# Designing an antibody Fv against an AMP-binding enzyme

The target is an AMP-binding enzyme from Corynebacterium belfantii.

Target sequence: MTQKAYTAGWFHSGDLGYKDEDGYFYIVYHLKDLIITGGENVYPAEVERVIAENDDIFGNAVVGFPDERWGETIVAVVQPRPGATITIGALRAHCERHLARYKLPRHLVVVDEILRNSAGKIDKIGLRRVVEEELTQQAGSAV

Starting Fv, numbered sequentially along each chain (H: heavy, L: light): VH: QVQLQQSGAELMKPGASVKISCKATGYISPYLAFAWVKQRPGHGLEWIGEIRVRTGATNYNEKFKGKATFTADTSSNTAYMQLSSLTSEDSAVYYCARVQLSVGSLDYWGQGTTLTVSS VL: DIQMTQTTSSLSASLGDRVTISCRASQDISLDLNWYQQKPDGTVKLLIYYTSNLQSGVPSRFSGSGSGTDYSLTISNLEQEDIATYFCQQRFKSPATFGGGTKLEIK

Co-folded model of the target and the binder:
């Protein structure tokens, strides 16, 4: 597969994307989903793409969650494939090979299905509620 | 805030089967999962495997495949482990524990069930 | 399978001492290491998860550290109630293996 030259930039919608050598625009990151952790910017789609490379994961979504230490913390919401076990340590080890340390999830929430809205898009509002319930019940379980 | 109650001690003969239960009470996450752990005197702790209650999904230690079978009852938040074809090597204390799915730790443990297999 | 080794099977110490219990993995487990306490009556509880995070309700005299293959549980200011056997467990790969345990006794 041939790697194409790309130019990154902002679009009017506030999304981050790139332009390939043929002039087509691609939306890669949504600015409204930006996570600011420890003063660093983290784009969920970048982390989601890395997580999706794990063959034991059927689906995932990455969301920010309020955190006293970091401002926001990174939460990976994961639907494993049937019979697979996913742990935060294994997930972080995989992500660390591809991402800077500050982009690594600090929490993992395992779900049966990644929530989608009526339009078929990932329901990040609903997922944040699931995360809130799970992390509140598991206070002191953060890594 | 979560309590795990296991069924009582069992005395069994070789070749029999036994079913040990583990019931969770208190706050129950919709993603409730149990691990089963074996402890023989002098052998430490062995992870047998895990079950997700709502889906029935299981992950077994290969060493215990064919020996242990997990089931669960969603309506009562109870997990079960059946041990088949019992031998003296199955004599042990068996624990259930809740899996904290975000970090994989076993954050609440049952009191243990003693199984004695003797001829 | 990842083997977890606690080289010290039994340890004696005095009240008030600082005690360190070691755990070594047969491969890098990327901090995915938990510590459990089993009291003489068989009661088991989680102390430390993901190497260094203190479980809610556990006294602050317990701490964990380590990386790669080498991990430690430290108990500062040892108390009578700390008489127990301590187990490490890795969660990096299935099966989630335990160390052999370290029995702590007070002189």
């Amino acid at each position: 597969m041939t790697q194409k030259a790309y130019t990154a930039g902002w679009f009017h919608s506030g999304d981050l994307g790139y332009k390939d050598e043929d002039g087509y625009f691609y939306i890669v990151y949504h600015l409204k989903d930006l996570i600011i952790t420890g003063g660093e910017n983290v784009y969920p789609a970048e982390v989601e793409r890395v997580i999706a490379e794990n063959d034991d994961i059927f689906g995932n979504a990455v969301v920010g969650f309020p955190d006293e230490r970091w401002g926001e913390t990174i939460v990976a919401v994961v639907q494993p494939r049937p019979g697979a076990t996913i742990t935060i340590g294994a997930l972080r080890a995989h992500c660390e090979r591809h991402l800077a340390r500050y982009k690594l999830p600090r929490h993992l929430v395992v779900v049966d299905e990644i929530l989608r809205n009526s339009a078929g898009k990932i329901d990040k509002i609903g997922l944040r509620r699931v995360v809130e319930e799970e992390l509140t019940q598991q206070a002191g379980s953060a890594v | 805030q979560v309590q795990l109650q296991q069924s009582g001690a069992e005395l069994m003969k070789p070749g029999a089967s036994v079913k040990i239960s583990c019931k969770a009470t208190g706050y129950i996450s919709p993603y409730l999962a149990f691990a089963w752990v074996k402890q023989r005197p002098g052998h430490g702790l062995e992870w047998i495997g895990e079950i997700r209650v709502r889906t029935g999904a299981t992950n077994y230690n290969e060493k215990f495949k064919g020996k242990a079978t997990f089931t669960a009852d969603t309506s009562s938040n109870t997990a079960y482990m059946q041990l088949s074809s019992l031998t003296s090597e199955d004599s042990a204390v068996y624990y259930c524990a809740r899996v904290q799915l975000s970090v994989g730790s076993l954050d609440y443990w049952g009191q243990g069930t003693t199984l004695t297999v003797s001829s | 399978d990842i083997q977890m080794t606690q080289t010290t099977s039994s340890l004696s110490a005095s009240l008030g001492d600082r005690v360190t219990i070691s755990c070594r993995a047969s491969q890098d487990i990327s901090l995915d290491l938990n510590w459990y306490q089993q009291k003489p009556d068989g009661t088991v509880k989680l102390l430390i998860y993901y190497t260094s995070n203190l479980q809610s309700g556990v006294p602050s005299r317990f701490s964990g550290s380590g990386s790669g293959t080498d991990y430690s549980l430290t108990i500062s200011n040892l108390e009578q109630e700390d008489i127990a056997t301590y187990f490490c467990q890795q969660r990096f790969k299935s099966p989630a293996t335990f160390g052999g345990g370290t029995k702590l006794e007070i002189k």

All structures and effects on binding described here are predicted by computation, and none has been measured.

## Step 1: H:Ser102→Ala

H:Ser102→Ala, in CDR-H3, is expected to reduce affinity greatly. The serine rests against target Leu108 and hydrogen-bonds to target Gln138. Alanine lacks the hydroxyl, and the variant cannot be placed reliably on the target, which suggests that this polar group helps anchor the loop.

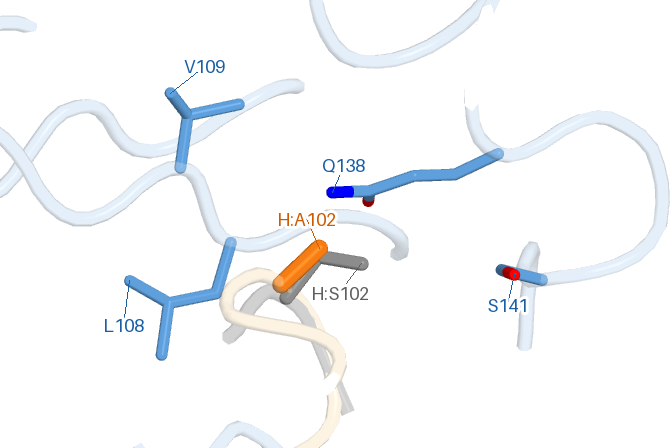
H:Ser102→Ala overlaid on the earlier pose, with the old side chain gray, the new one orange and target residues, including Leu108 and Gln138, blue. In every panel, a dashed line is a polar contact in that particular model; some don't hold up in repeat predictions, and the text doesn't count them.

## Step 2: H:Ser102→Thr

H:Ser102→Thr is expected to reduce affinity, though less than alanine. Threonine keeps a hydroxyl that might reach target Gln138, yet no dependable binding mode emerges. Its extra methyl group may crowd the space beside target Leu108.

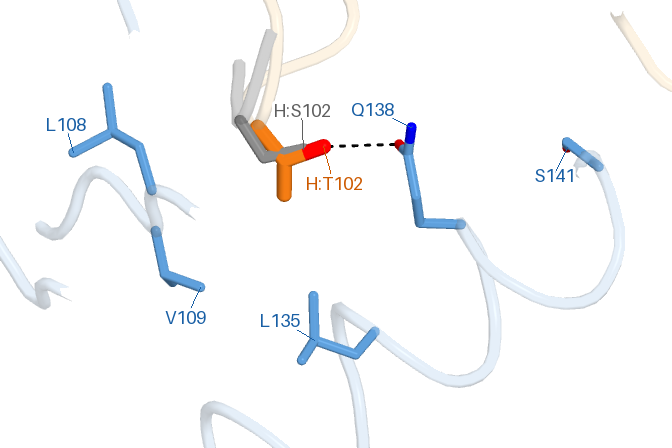
H:Ser102→Thr near target Leu108, Leu135 and Gln138.

## Step 3: H:Val103→Thr

With H:Val103→Thr, one position along CDR-H3, affinity is expected to fall. Valine lies against target Ile88, whereas the variant's placement is uncertain. Threonine has nearly the same shape, so the likely cost is a hydroxyl on a hydrophobic surface. The starting design remains the current lead.

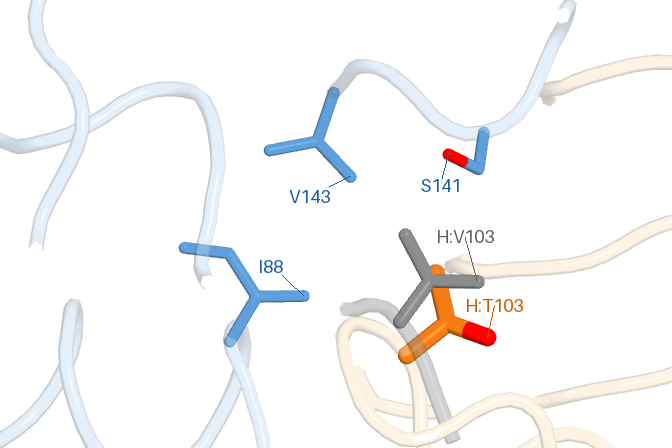
H:Val103→Thr beside target Ile88, Ser141 and Val143.

## Step 4: H:Pro30→Thr

The CDR-H1 substitution H:Pro30→Thr is expected to enhance affinity and joins the current lead. Both residues only graze target Glu134, and neighboring H:Tyr31 loses its contact with target Val130, so the contacts do not explain the gain. Removing proline's backbone constraint may let the loop settle more favorably.

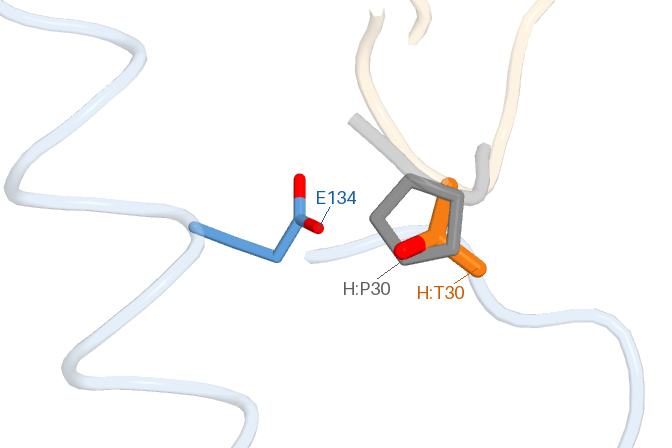
H:Pro30→Thr next to target Glu134.

## Step 5: H:Tyr31→Lys + L:Tyr49→Leu

Together, H:Tyr31→Lys + L:Tyr49→Leu are expected to reduce affinity sharply, and neither is kept. H:Tyr31 covers target Val111, Asp112 and Glu134, while the framework residue L:Tyr49 hydrogen-bonds to the backbone of target Gly140 and Ser141. Leucine's side chain cannot make such bonds, but with two changes and no reliable complex, the loss cannot be assigned to either.

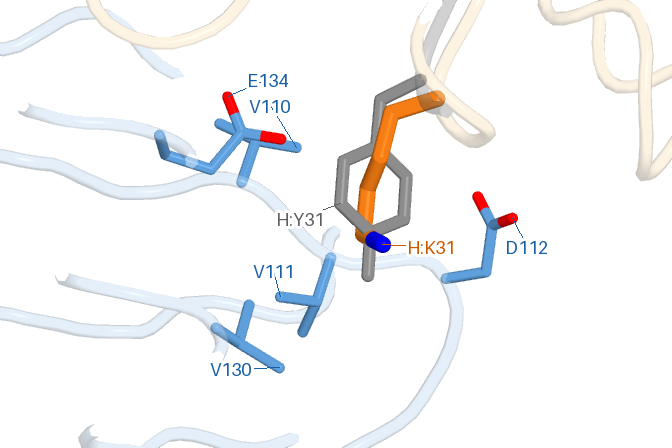
H:Tyr31→Lys among target Val111, Asp112 and Glu134.

## Step 6: H:Tyr27→Trp + L:Asp32→Asn

Reduced affinity is predicted for H:Tyr27→Trp + L:Asp32→Asn, so the current lead stands. In CDR-H1, tryptophan preserves tyrosine's packing and hydrogen bond with target Gln137. In CDR-L1, asparagine keeps the bonds to target Thr87 and the Ala90 backbone and also bonds to the Gly89 backbone. However, L:Tyr50 loses its hydrophobic contact with target Ile88, which may outweigh that addition.

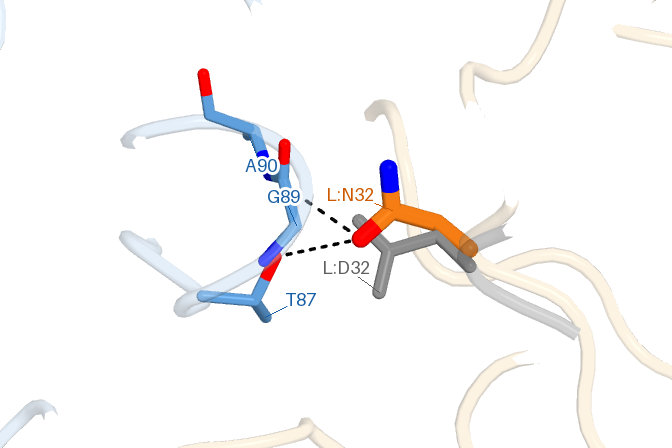
L:Asp32→Asn with target Thr87, Gly89 and Ala90.

## Step 7: H:Thr55→Arg + L:Asp32→Gly

H:Thr55→Arg + L:Asp32→Gly is expected to reduce affinity greatly and is dropped. H:Thr55, in CDR-H2, sits against target Asp112, and L:Asp32 bonds to target Thr87 and Ala90 at the start of a helix. Arginine might seem to suit the acidic Asp112, but no convincing binding mode appears. Its bulk, the loss of aspartate's hydrogen bonds, or both could be responsible.

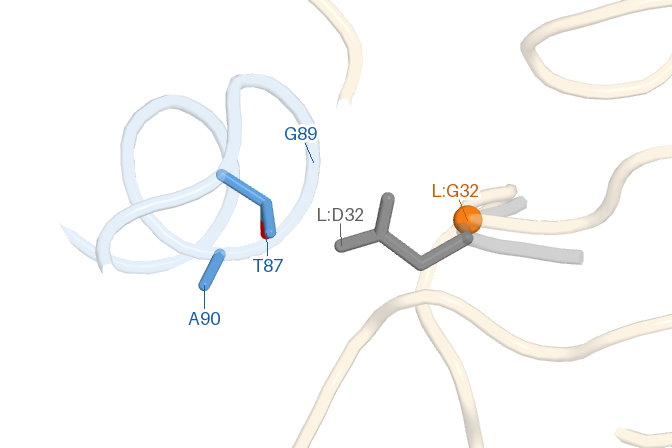
L:Asp32→Gly near target Thr87, Gly89 and Ala90.

## Step 8: H:Val99→Leu + L:Lys93→Arg

The pair H:Val99→Leu + L:Lys93→Arg, in CDR-H3 and CDR-L3, is expected to reduce affinity and is not carried forward. Neither position touches the target consistently, before or after. The contacts offer no explanation, though an indirect effect on loop shape is possible.

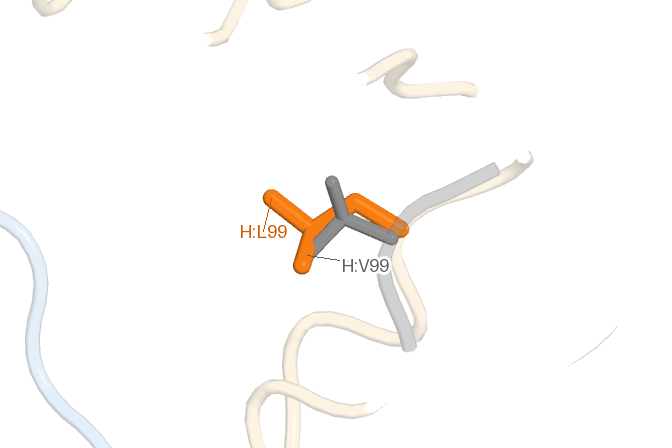
H:Val99→Leu, with no target residue close enough to draw.

## Step 9: H:Tyr31→Arg + H:Val103→Thr

For H:Tyr31→Arg + H:Val103→Thr, a large reduction in affinity is expected, leaving the current lead unchanged. Arginine trades tyrosine's broad packing for a salt bridge with target Glu134. Threonine merely brushes target Thr87 and Ile88, giving up valine's packing against the latter. Step 3 makes threonine the likelier cause, although this step cannot separate the two.

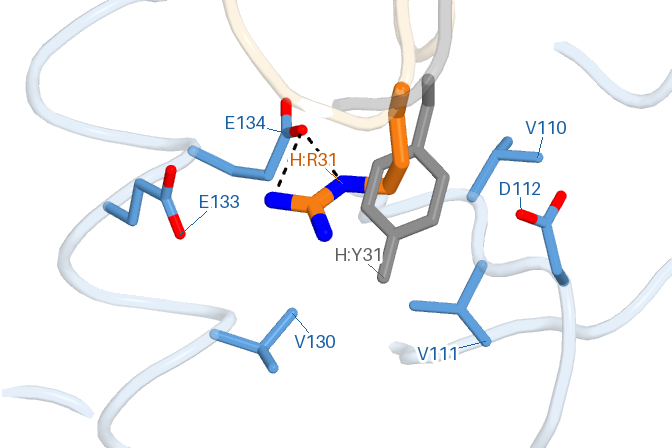
H:Tyr31→Arg near target Val111, Asp112 and Glu134.

## Step 10: H:Arg52→Tyr + H:Val103→Pro

H:Arg52→Tyr + H:Val103→Pro is expected to reduce affinity severely and is set aside. H:Arg52, in CDR-H2, forms a salt bridge with target Asp112 and bonds to the backbone of target Val111. Tyrosine removes that charge, while proline may distort CDR-H3 where it meets target Ile88. Either could explain why the variant finds no well-defined position on the target.

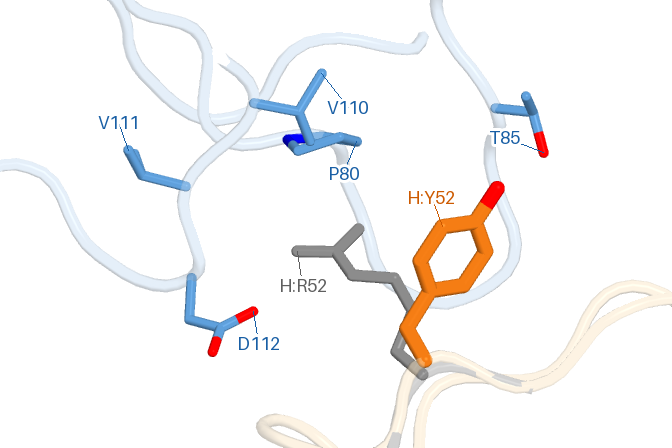
H:Arg52→Tyr overlaid on the earlier pose, near target Val111 and Asp112.

## Step 11: H:Tyr31→Arg + H:Thr55→Ser

H:Tyr31→Arg + H:Thr55→Ser is expected to enhance affinity, and both substitutions enter the current lead. In place of tyrosine's packing across target Val111, Asp112 and Glu134, arginine lies along Glu134, forms a salt bridge with it and bonds to the backbone of target Val110. Serine keeps threonine's contact with target Asp112 and adds a hydrogen bond to it.

Elsewhere, L:Asp32 loses its bond to target Ala90. Better pairing with the acidic target residues plausibly outweighs this, but neither substitution can take sole credit.

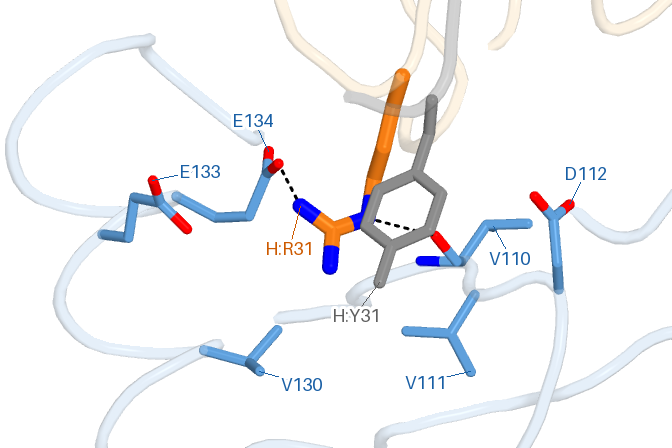
H:Tyr31→Arg with target Val110, Asp112 and Glu134.

## Step 12: H:Val103→Thr

Applied to the new lead, H:Val103→Thr is expected to reduce affinity greatly. Valine now only skims target Thr87, Ile88 and Ser141, yet replacing it again leaves the complex poorly defined. Such light contacts do not explain the size of the loss, but the direction agrees with step 3.

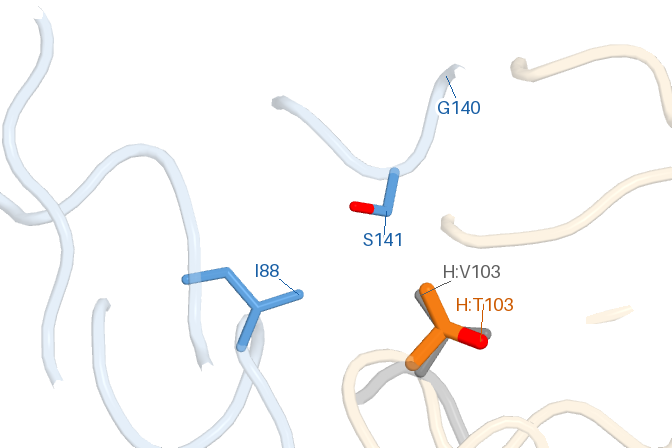
H:Val103→Thr near target Ile88, Gly140 and Ser141.

## Step 13: H:Arg31→Phe

A steep drop in affinity is predicted for H:Arg31→Phe, so arginine stays. Phenylalanine settles against target Val111 and Val130, and H:Thr30 gains a hydrogen bond to target Glu133. These contacts apparently cannot replace the salt bridge with target Glu134 and the bond to the Val110 backbone.

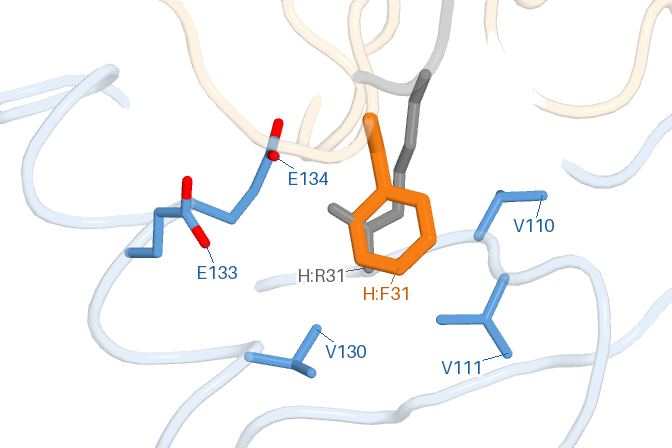
H:Arg31→Phe among target Val111, Val130 and Glu134.

## Step 14: L:Arg91→His

In CDR-L3, L:Arg91→His is expected to enhance affinity, and the variant becomes the current lead. The backbone hydrogen bond to target Thr87 survives, and the compact ring adds packing against target Thr85. H:Glu50 now bonds to Thr85 too, while L:Ser30 touches target Gly89 and L:Asp32 bonds to its backbone.

In exchange, H:Tyr27 loses its hydrogen bond to target Gln137, and H:Gln100 and L:Tyr50 lose packing with target Gln138 and Gly89, respectively. A closer fit around the Thr85 loop probably more than compensates.

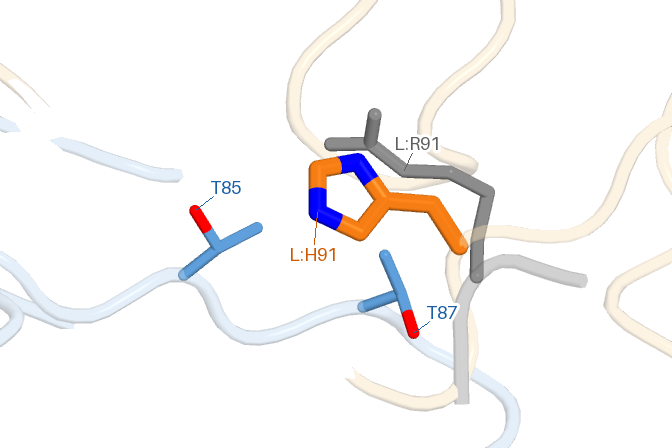
L:Arg91→His beside target Thr85 and Thr87.

## Step 15: H:Arg31→Lys

H:Arg31→Lys is expected to leave affinity about the same, and arginine is retained. Both residues rest against target Val111 and form a salt bridge with target Glu134. Set beside step 13, this suggests that positive charge matters more than the group carrying it. It also points tentatively to L:Tyr49→Leu as the problem in step 5.

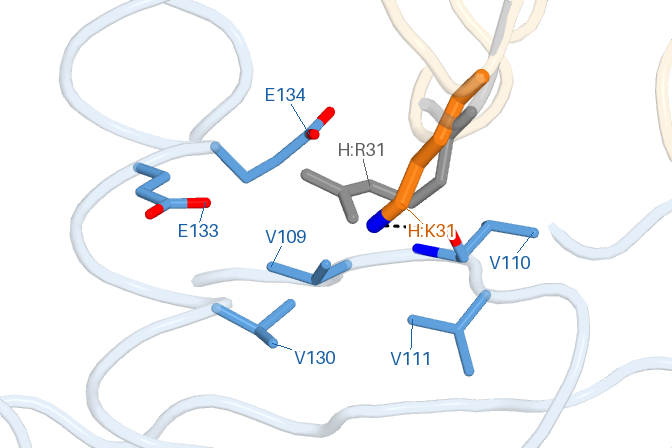
H:Arg31→Lys with target Val111 and Glu134.

## The resulting design and what the target favors

The best design carries H:Pro30→Thr + H:Tyr31→Arg + H:Thr55→Ser + L:Arg91→His and is expected to have much higher affinity than the start.

Final sequence: VH: QVQLQQSGAELMKPGASVKISCKATGYISTRLAFAWVKQRPGHGLEWIGEIRVRSGATNYNEKFKGKATFTADTSSNTAYMQLSSLTSEDSAVYYCARVQLSVGSLDYWGQGTTLTVSS VL: DIQMTQTTSSLSASLGDRVTISCRASQDISLDLNWYQQKPDGTVKLLIYYTSNLQSGVPSRFSGSGSGTDYSLTISNLEQEDIATYFCQQHFKSPATFGGGTKLEIK

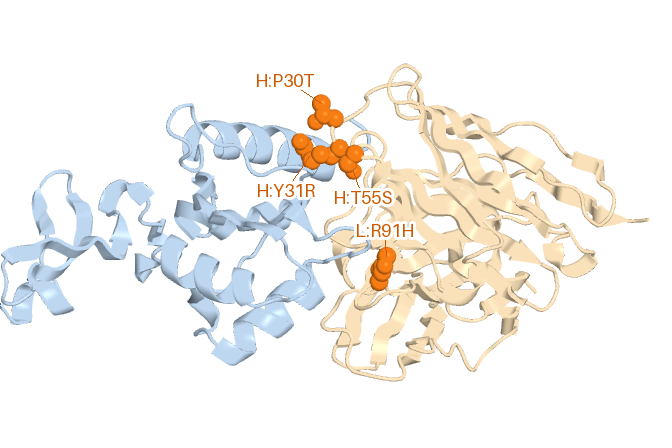
The whole final complex, with the target pale blue, the binder pale orange and side chains that differ from the start as orange spheres.

The predictions favor charged and polar partners for the target's acidic residues: arginine or lysine at H:31 for Glu134, and H:Arg52 with a small hydroxyl residue at H:55 for Asp112. Nearby, they prefer threonine to proline at H:30. In CDR-H3 they favor serine at H:102 and nonpolar valine at H:103, near target Leu108 and Ile88. Along target Thr85 to Ala90, they favor histidine at L:91, with L:Asp32 supplying hydrogen bonds.

The clearest predicted changes to avoid are removing the hydroxyl or adding bulk at H:102, making H:103 polar, and exchanging the charge at H:31 for a hydrophobic ring. Replacing H:Arg52, L:Asp32 or L:Tyr49 also looks unfavorable, although that evidence comes only from paired substitutions.